Side-chain substitutions in a nanobody directed at a BrnT family toxin

The surface covered by the nanobody took in the amino-terminal segment of the target, a bacterial BrnT family toxin, along with the end of a helix, the loop following it and several beta strands. It presented aromatic and aliphatic side chains alongside acidic ones. All structures and binding effects described here were predicted by computation, and none was measured.

Target: MLSFAWDDRKAAANLAKHGVGFTEATEAFHDPYGVELIDDRFDYGEDRFIIIAMARNRCLTVAYAESNDAVRLISARPSTRTEQDAYFKAQG

Starting nanobody: QVQLQESGGGLVQAGGSLRLSCAASGGTDSIRVMGWFRQAPGKEREFVAASLRVDGYTYYADSVRGRFTISRDNAKNTVYLEMNSLKPEDTAVYYCAAKERWVENWGRPGSYDFWGQGTQVTVSS

A model of the two together, with the target as the first chain:
């Protein structure tokens, strides 16, 4: 089974920097209408992605990497206004 | 490559129950979401339920929440839809669908990469 994973020190740093915990960030994946972007600007040595989706009552932008065994959270933050607009525009 | 086969449809009286199965084969390690959709005559295909691989999260359309349950047997690469308290308006062809990536939203049929042929469910009044 594929599961979420992250480094606890990076999660704490992300919470301090962005006000978003990685447990909350996993809820972005539960939005049936999330918008996903593939980040292929570099060869990261892994597949990397960005999802813009609702988690609880706010729109989050979550960066993650994926392997056969895990979805590894890299960063999570409140979406910018431009990202929010893209999310809601994709709904129509 | 990925192939989906539904089974378990049939005729049932209102208030009854059915269990649909969807067996997946052929490169299933890449599948990230499995879902059920349905299409009644003269209507568009609509979302019923989905199961996410990443944490087993399940999601249901409002019209079936509390009556239908999606579940998964990882050993058999099979997903199920247990349908209880069936109503005549549940009559439809039910489709299993699979999605390899999160690229498009999983609440919409257009985002799914693979589809079964469908199984008829008929609920008599």

Residues are numbered sequentially along each chain, without an antibody numbering scheme. At the outset, the binder's CDR2 loop lay against target Leu2, Ser3, Phe4, His30, Pro32 and Val71. CDR3 followed target residues 29 to 36, and Arg32 in CDR1 formed a salt bridge with target Glu66. Each variant was made from, and compared with, the best design so far, called the parent sequence.

Variant 1. Relative to the parent sequence, Y59F with V103N was predicted to bind far worse. In the parent, Tyr59 of CDR2 rested on target Pro32, and Val103 of CDR3 made a backbone hydrogen bond to target Glu36. The variant could not be placed reliably on the target, so neither the lost hydroxyl nor the new amide could be singled out. Both were discarded.

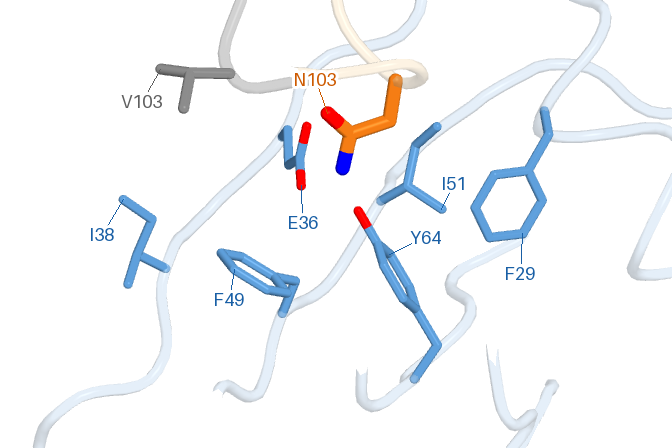
V103N overlaid on the parent's pose near target Phe29, Glu36 and Ile51, with the old side chain gray, the new one orange and target residues blue. Throughout, dashed lines are the polar contacts of just the one model drawn; a bond that most other predictions lack is treated as absent in the text.

Variant 2. For L52F with W102F, the prediction was much weaker binding, and the parent was retained. Leu52 had lain against target His30, whereas Phe52 only grazed target Phe29. Position 102 left target Glu36 for Phe4, Phe29 and Val71, bonding through its backbone to Glu66. These new hydrophobic contacts looked reasonable and did not explain the decline.

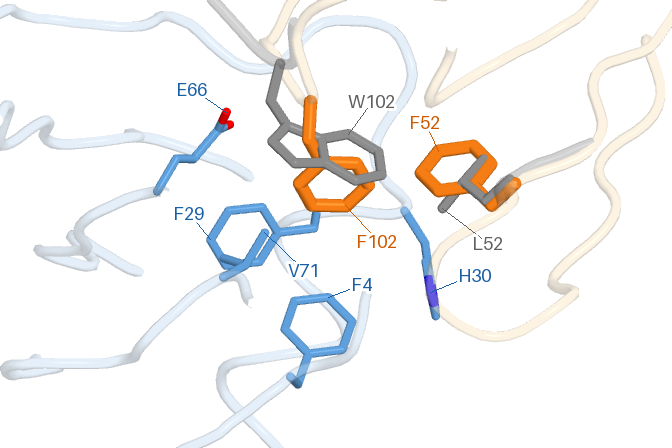
W102F and L52F near target Phe4, Phe29, His30 and Val71, with the old binder overlaid on the new pose.

Variant 3. V54M and G107F made the modelled binder less sticky toward the target and were dropped. Met54 reached target Phe29 but lacked the backbone hydrogen bond from Val54 to target Ser3. Phe107 touched target Pro32 and Tyr33 but lost the glycine's backbone bond to Pro32. Binder Trp106 also left target His30, suggesting that the added bulk displaced the loops.

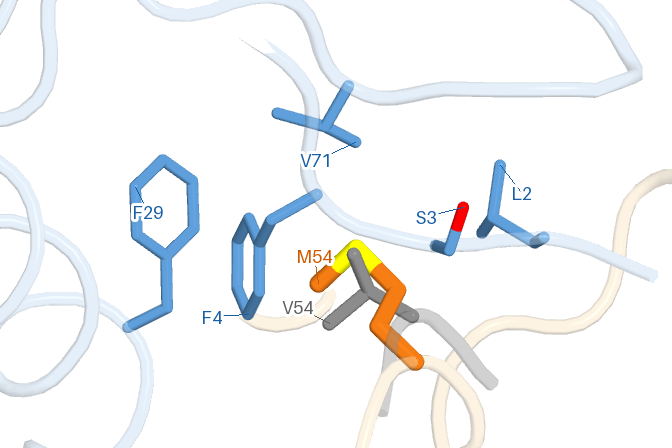
V54M among target Leu2, Ser3, Phe4, Phe29 and Val71.

Variant 4. Compared with its parent, the N105D and R108I variant was expected to bind far worse and was set aside. Asn105 had only skirted target Pro32 to Gly34, while Arg108 lay along target Tyr33 and hydrogen-bonded to the Gln91 backbone. No dependable complex emerged. An isoleucine side chain cannot donate such a bond, and aspartate added negative charge near an acidic surface; either might have mattered.

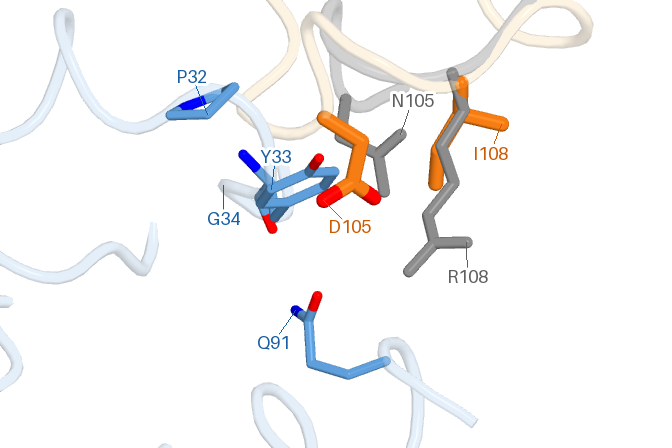
N105D and R108I overlaid on the parent's pose beside target Pro32, Tyr33, Gly34 and Gln91.

Variant 5. The result for D55E with Y59S was a large predicted loss, and neither was kept. Asp55 had touched target Phe4 and hydrogen-bonded to His30. Glutamate carries the same charge one carbon farther out, while serine removes the ring that covered target Pro32. The variant's position was too uncertain to show which mattered.

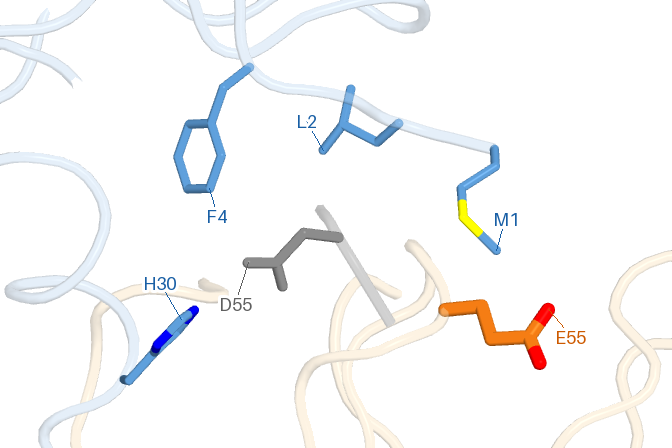
D55E overlaid on the parent's pose near target Leu2, Phe4 and His30.

Variant 6. L52R and Y57G left the binder far less sticky in the prediction, so the parent stood. Leu52 and Tyr57 had both contacted target His30. No reliable arrangement was found, plausibly because one of these neighbours became charged and the other lost its side chain.

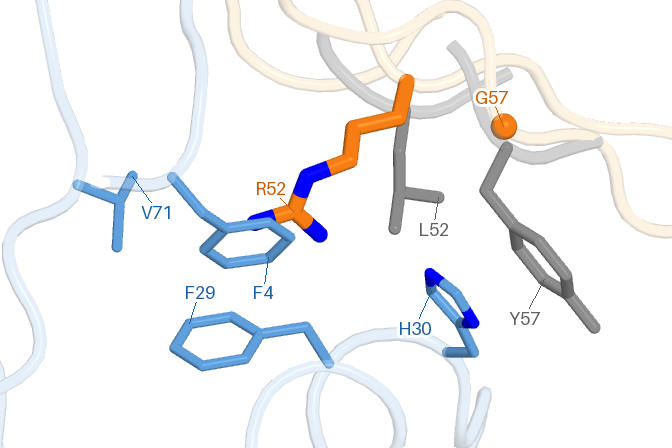
L52R and Y57G overlaid on the parent's pose around target Phe29 and His30.

Variant 7. Against the parent sequence, Y57Q with R108Q was expected to bind much more weakly and was rejected. Glutamine offers neither the ring that Tyr57 set against target His30 nor the flat, charged group that Arg108 brought near target Tyr33. The new contacts could not be established.

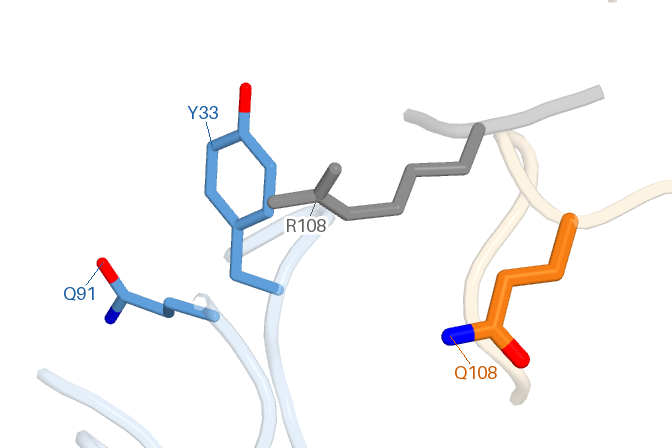
R108Q beside target Tyr33 and Gln91.

Variant 8. For V54I with D55E, the computed outcome was far poorer binding, and the parent was unchanged. Each substitution added a carbon where CDR2 met target Phe4, and no trustworthy complex resulted. D55E had now appeared in two such variants, hinting that the reach to target His30 suited the shorter aspartate.

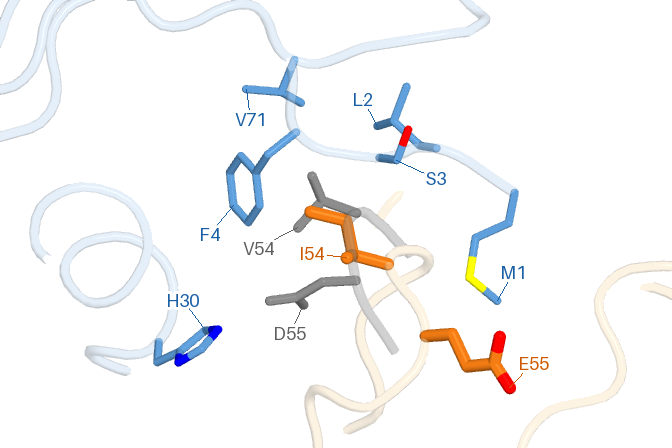
V54I and D55E overlaid on the parent's pose near target Leu2, Phe4, His30 and Val71.

Variant 9. Y59I and G107R greatly reduced the predicted stickiness and were not carried forward. Both altered partners of target Pro32, which Tyr59 met with its side chain and Gly107 with its backbone. The binding arrangement was unresolved, though glycine may have allowed a close approach that larger residues hindered.

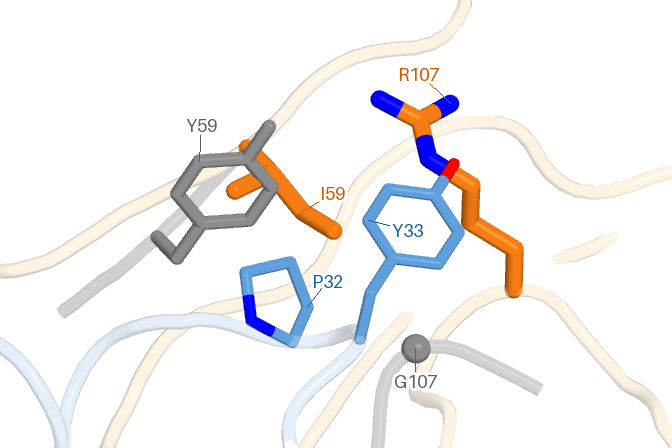
G107R and Y59I beside target Pro32 and Tyr33.

Variant 10. Relative to the parent sequence, V54I with W102M was predicted to bind better, and it became the new parent. Ile54 kept the valine's side-chain partners but lost the backbone bond to target Ser3, while binder Arg53 and Asp55 gained backbone bonds to target Leu2. Position 102 moved from target Glu36 to Val71, a more natural neighbour for a flexible, nonpolar methionine. The two contributions could not be separated.

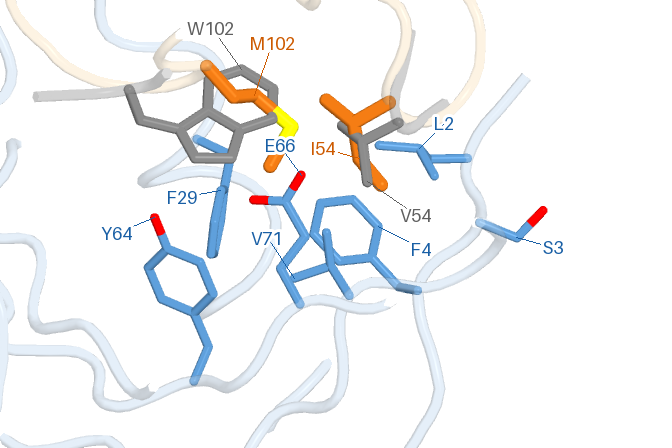
V54I and W102M among target Leu2, Phe4, Phe29, Glu66 and Val71.

Variant 11. The prediction for I54V with V103G was stronger binding, and both were adopted. The restored Val54 touched the same target residues as isoleucine, although the neighbouring backbone bonds to Leu2 disappeared. Val103 had been lying against target Phe29, Glu36 and Ile51; Gly103 instead made a backbone hydrogen bond to target Tyr64. Binder Arg32 also gained a bond to the target Ser67 backbone. Removing the side chain may have let CDR3 settle closer.

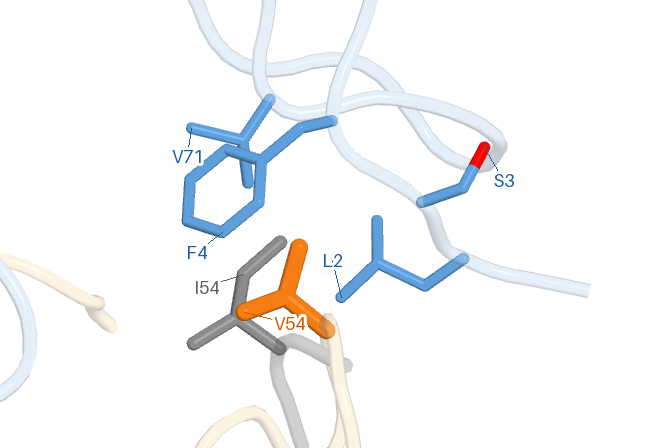
I54V among target Leu2, Ser3, Phe4 and Val71.

Variant 12. R32M and R53M rendered the modelled binder much less sticky and were discarded. Met32 touched target Val71 but could not reproduce the arginine's salt bridge to Glu66 or its bond to the Ser67 backbone. Met53 scarcely reached target Leu2, which Arg53 had contacted. Binder Trp106 also lost its hold on target Phe29, His30 and Asp31. The missing salt bridge was a plausible cause.

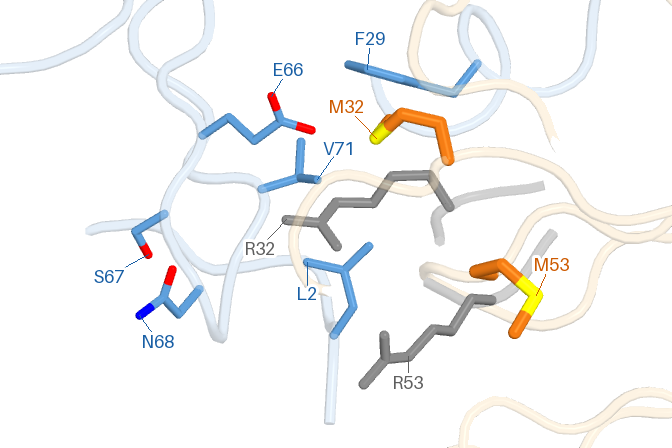
R32M and R53M near target Leu2, Glu66, Ser67 and Val71.

Variant 13. Compared with the parent, Y59F with R101Q was predicted to bind far worse and was not retained. Arg101 had only brushed target Glu36, Ile38 and Glu66, though its charge may have complemented the glutamates. No reliable complex was obtained, as in variant 1, which also removed the hydroxyl from the ring over target Pro32.

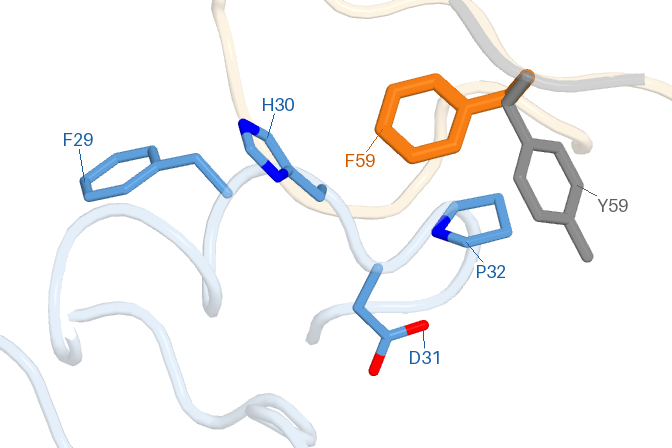
Y59F overlaid on the parent's pose beside target Phe29, His30, Asp31 and Pro32.

Variant 14. For Y59T with G103K, much weaker binding was expected, and the parent stood. Thr59 left target Pro32 and found no steady partner. Lys103 lay against target Glu36 but lost the backbone bond to Tyr64. Placing opposite charges together apparently did not make up for these losses.

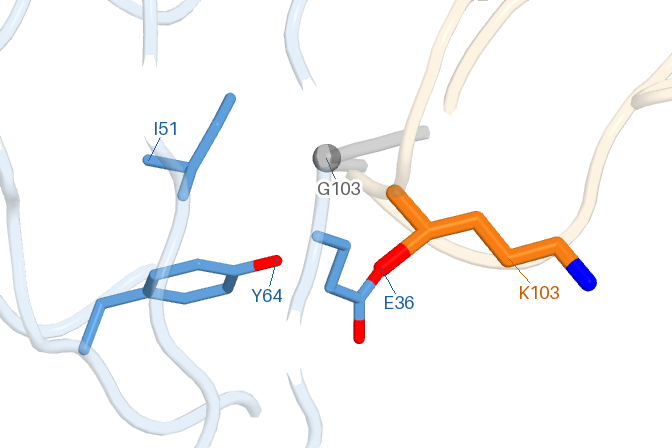
G103K near target Glu36, Ile51 and Tyr64.

Variant 15. L52F and V54I made the binder far less sticky by computation and were dropped. Phe52 pressed against target Phe29 and His30, which Leu52 only grazed in this parent. Ile54 kept the usual partners, while binder Arg53 lost target Leu2. Since isoleucine had been tolerated in variant 10, suspicion fell on the phenylalanine, despite its fuller contact.

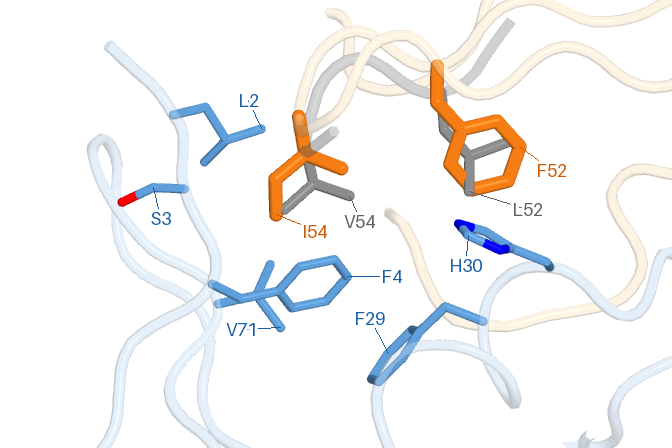
V54I and L52F near target Leu2, Phe4, Phe29, His30 and Val71.

Variant 16. Relative to the parent sequence, V54I with G103S was predicted to bind worse and was rejected. Ile54 retained the valine's contacts, and Ser103 touched target Phe29 and Ile51 while hydrogen-bonding to Glu36 and Tyr64. Elsewhere, however, binder Arg32, Asp55 and Trp106 lost their respective bonds to target Ser67, His30 and Phe29. Local gains may have come at the expense of the wider fit.

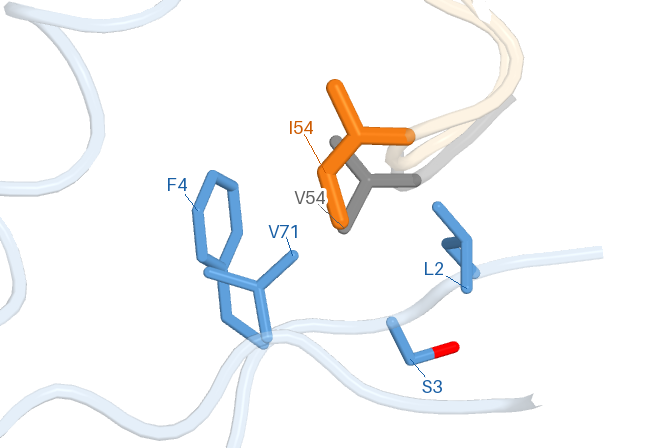
V54I beside target Leu2, Ser3, Phe4 and Val71.

Variant 17. The outcome for L52F with Y57D was a steep fall in predicted binding, leaving the parent in place. The pair enlarged one neighbour of target His30 and replaced another's ring with a short acid. The variant could not be positioned with confidence, and it repeated the poor showing of both earlier L52F variants.

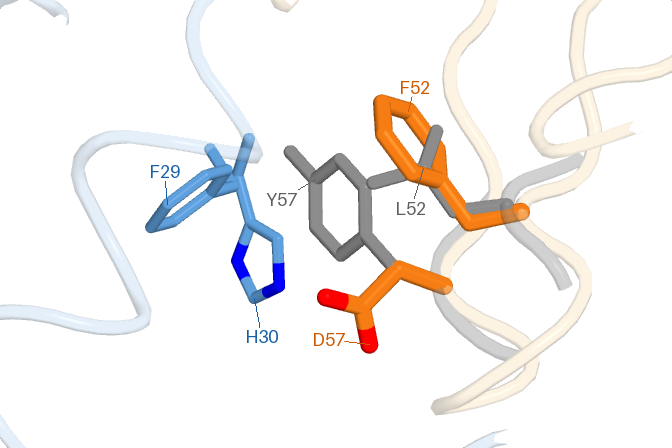
Y57D and L52F overlaid on the parent's pose beside target Phe29 and His30.

Variant 18. R53M and E104S rendered the modelled binder stickier toward the target and were adopted. Glu104 had sat against target Glu36, bringing like charges together. Ser104 instead touched target Ile51 and formed backbone hydrogen bonds with Tyr33 and Gly34. Binder Arg108 gained bonds to the same backbone, although Asn105 lost one to Gly34 and Trp106 one to Asp31. Met53 again hardly touched target Leu2, so relief of repulsion was the likelier, though unisolated, explanation.

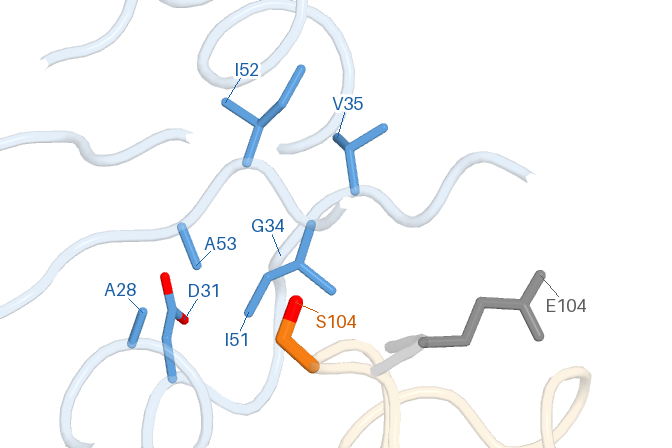
E104S near target Asp31, Gly34, Val35 and Ile51, with the old binder overlaid on the new pose.

Variant 18 was the best design overall. It carried R53M, W102M, V103G and E104S, had a confidently modelled interface and was predicted to bind far better than the starting nanobody.

Final nanobody: QVQLQESGGGLVQAGGSLRLSCAASGGTDSIRVMGWFRQAPGKEREFVAASLMVDGYTYYADSVRGRFTISRDNAKNTVYLEMNSLKPEDTAVYYCAAKERMGSNWGRPGSYDFWGQGTQVTVSS

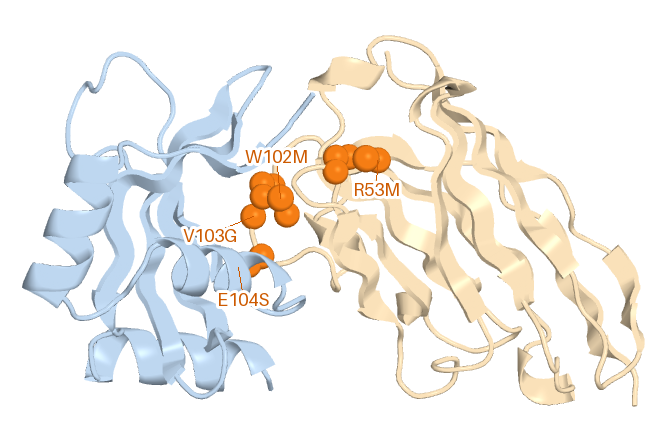
The whole final complex, with the target pale blue, the binder pale orange and side chains differing from the start as orange spheres.

Because substitutions came in pairs, the preferences at individual positions remain inferences. In CDR3, the predictions favored a flexible nonpolar methionine at 102 against target Phe29 and Val71, glycine at 103 with its backbone bonded to target Tyr64, and a small neutral serine at 104. Binder Trp106, Gly107 and Arg108 held the target from Phe29 to Gly34, largely through hydrogen bonds to its backbone, while Arg101 rested on target Phe49.

Elsewhere, the predictions favored a positive Arg32 opposite target Glu66 and a compact, branched Val54 among target Leu2, Phe4 and Val71. They also favored keeping Leu52, the short acid Asp55 and the aromatic Tyr57 around target His30, with Tyr59 over target Pro32. Position 53 tolerated losing its charge. The changes they disfavored were added bulk at 52, 103 or 107, a longer acid at 55, an acid beside target Glu36, and replacement of Tyr57, Tyr59 or Arg108, even by close chemical relatives such as phenylalanine at 59.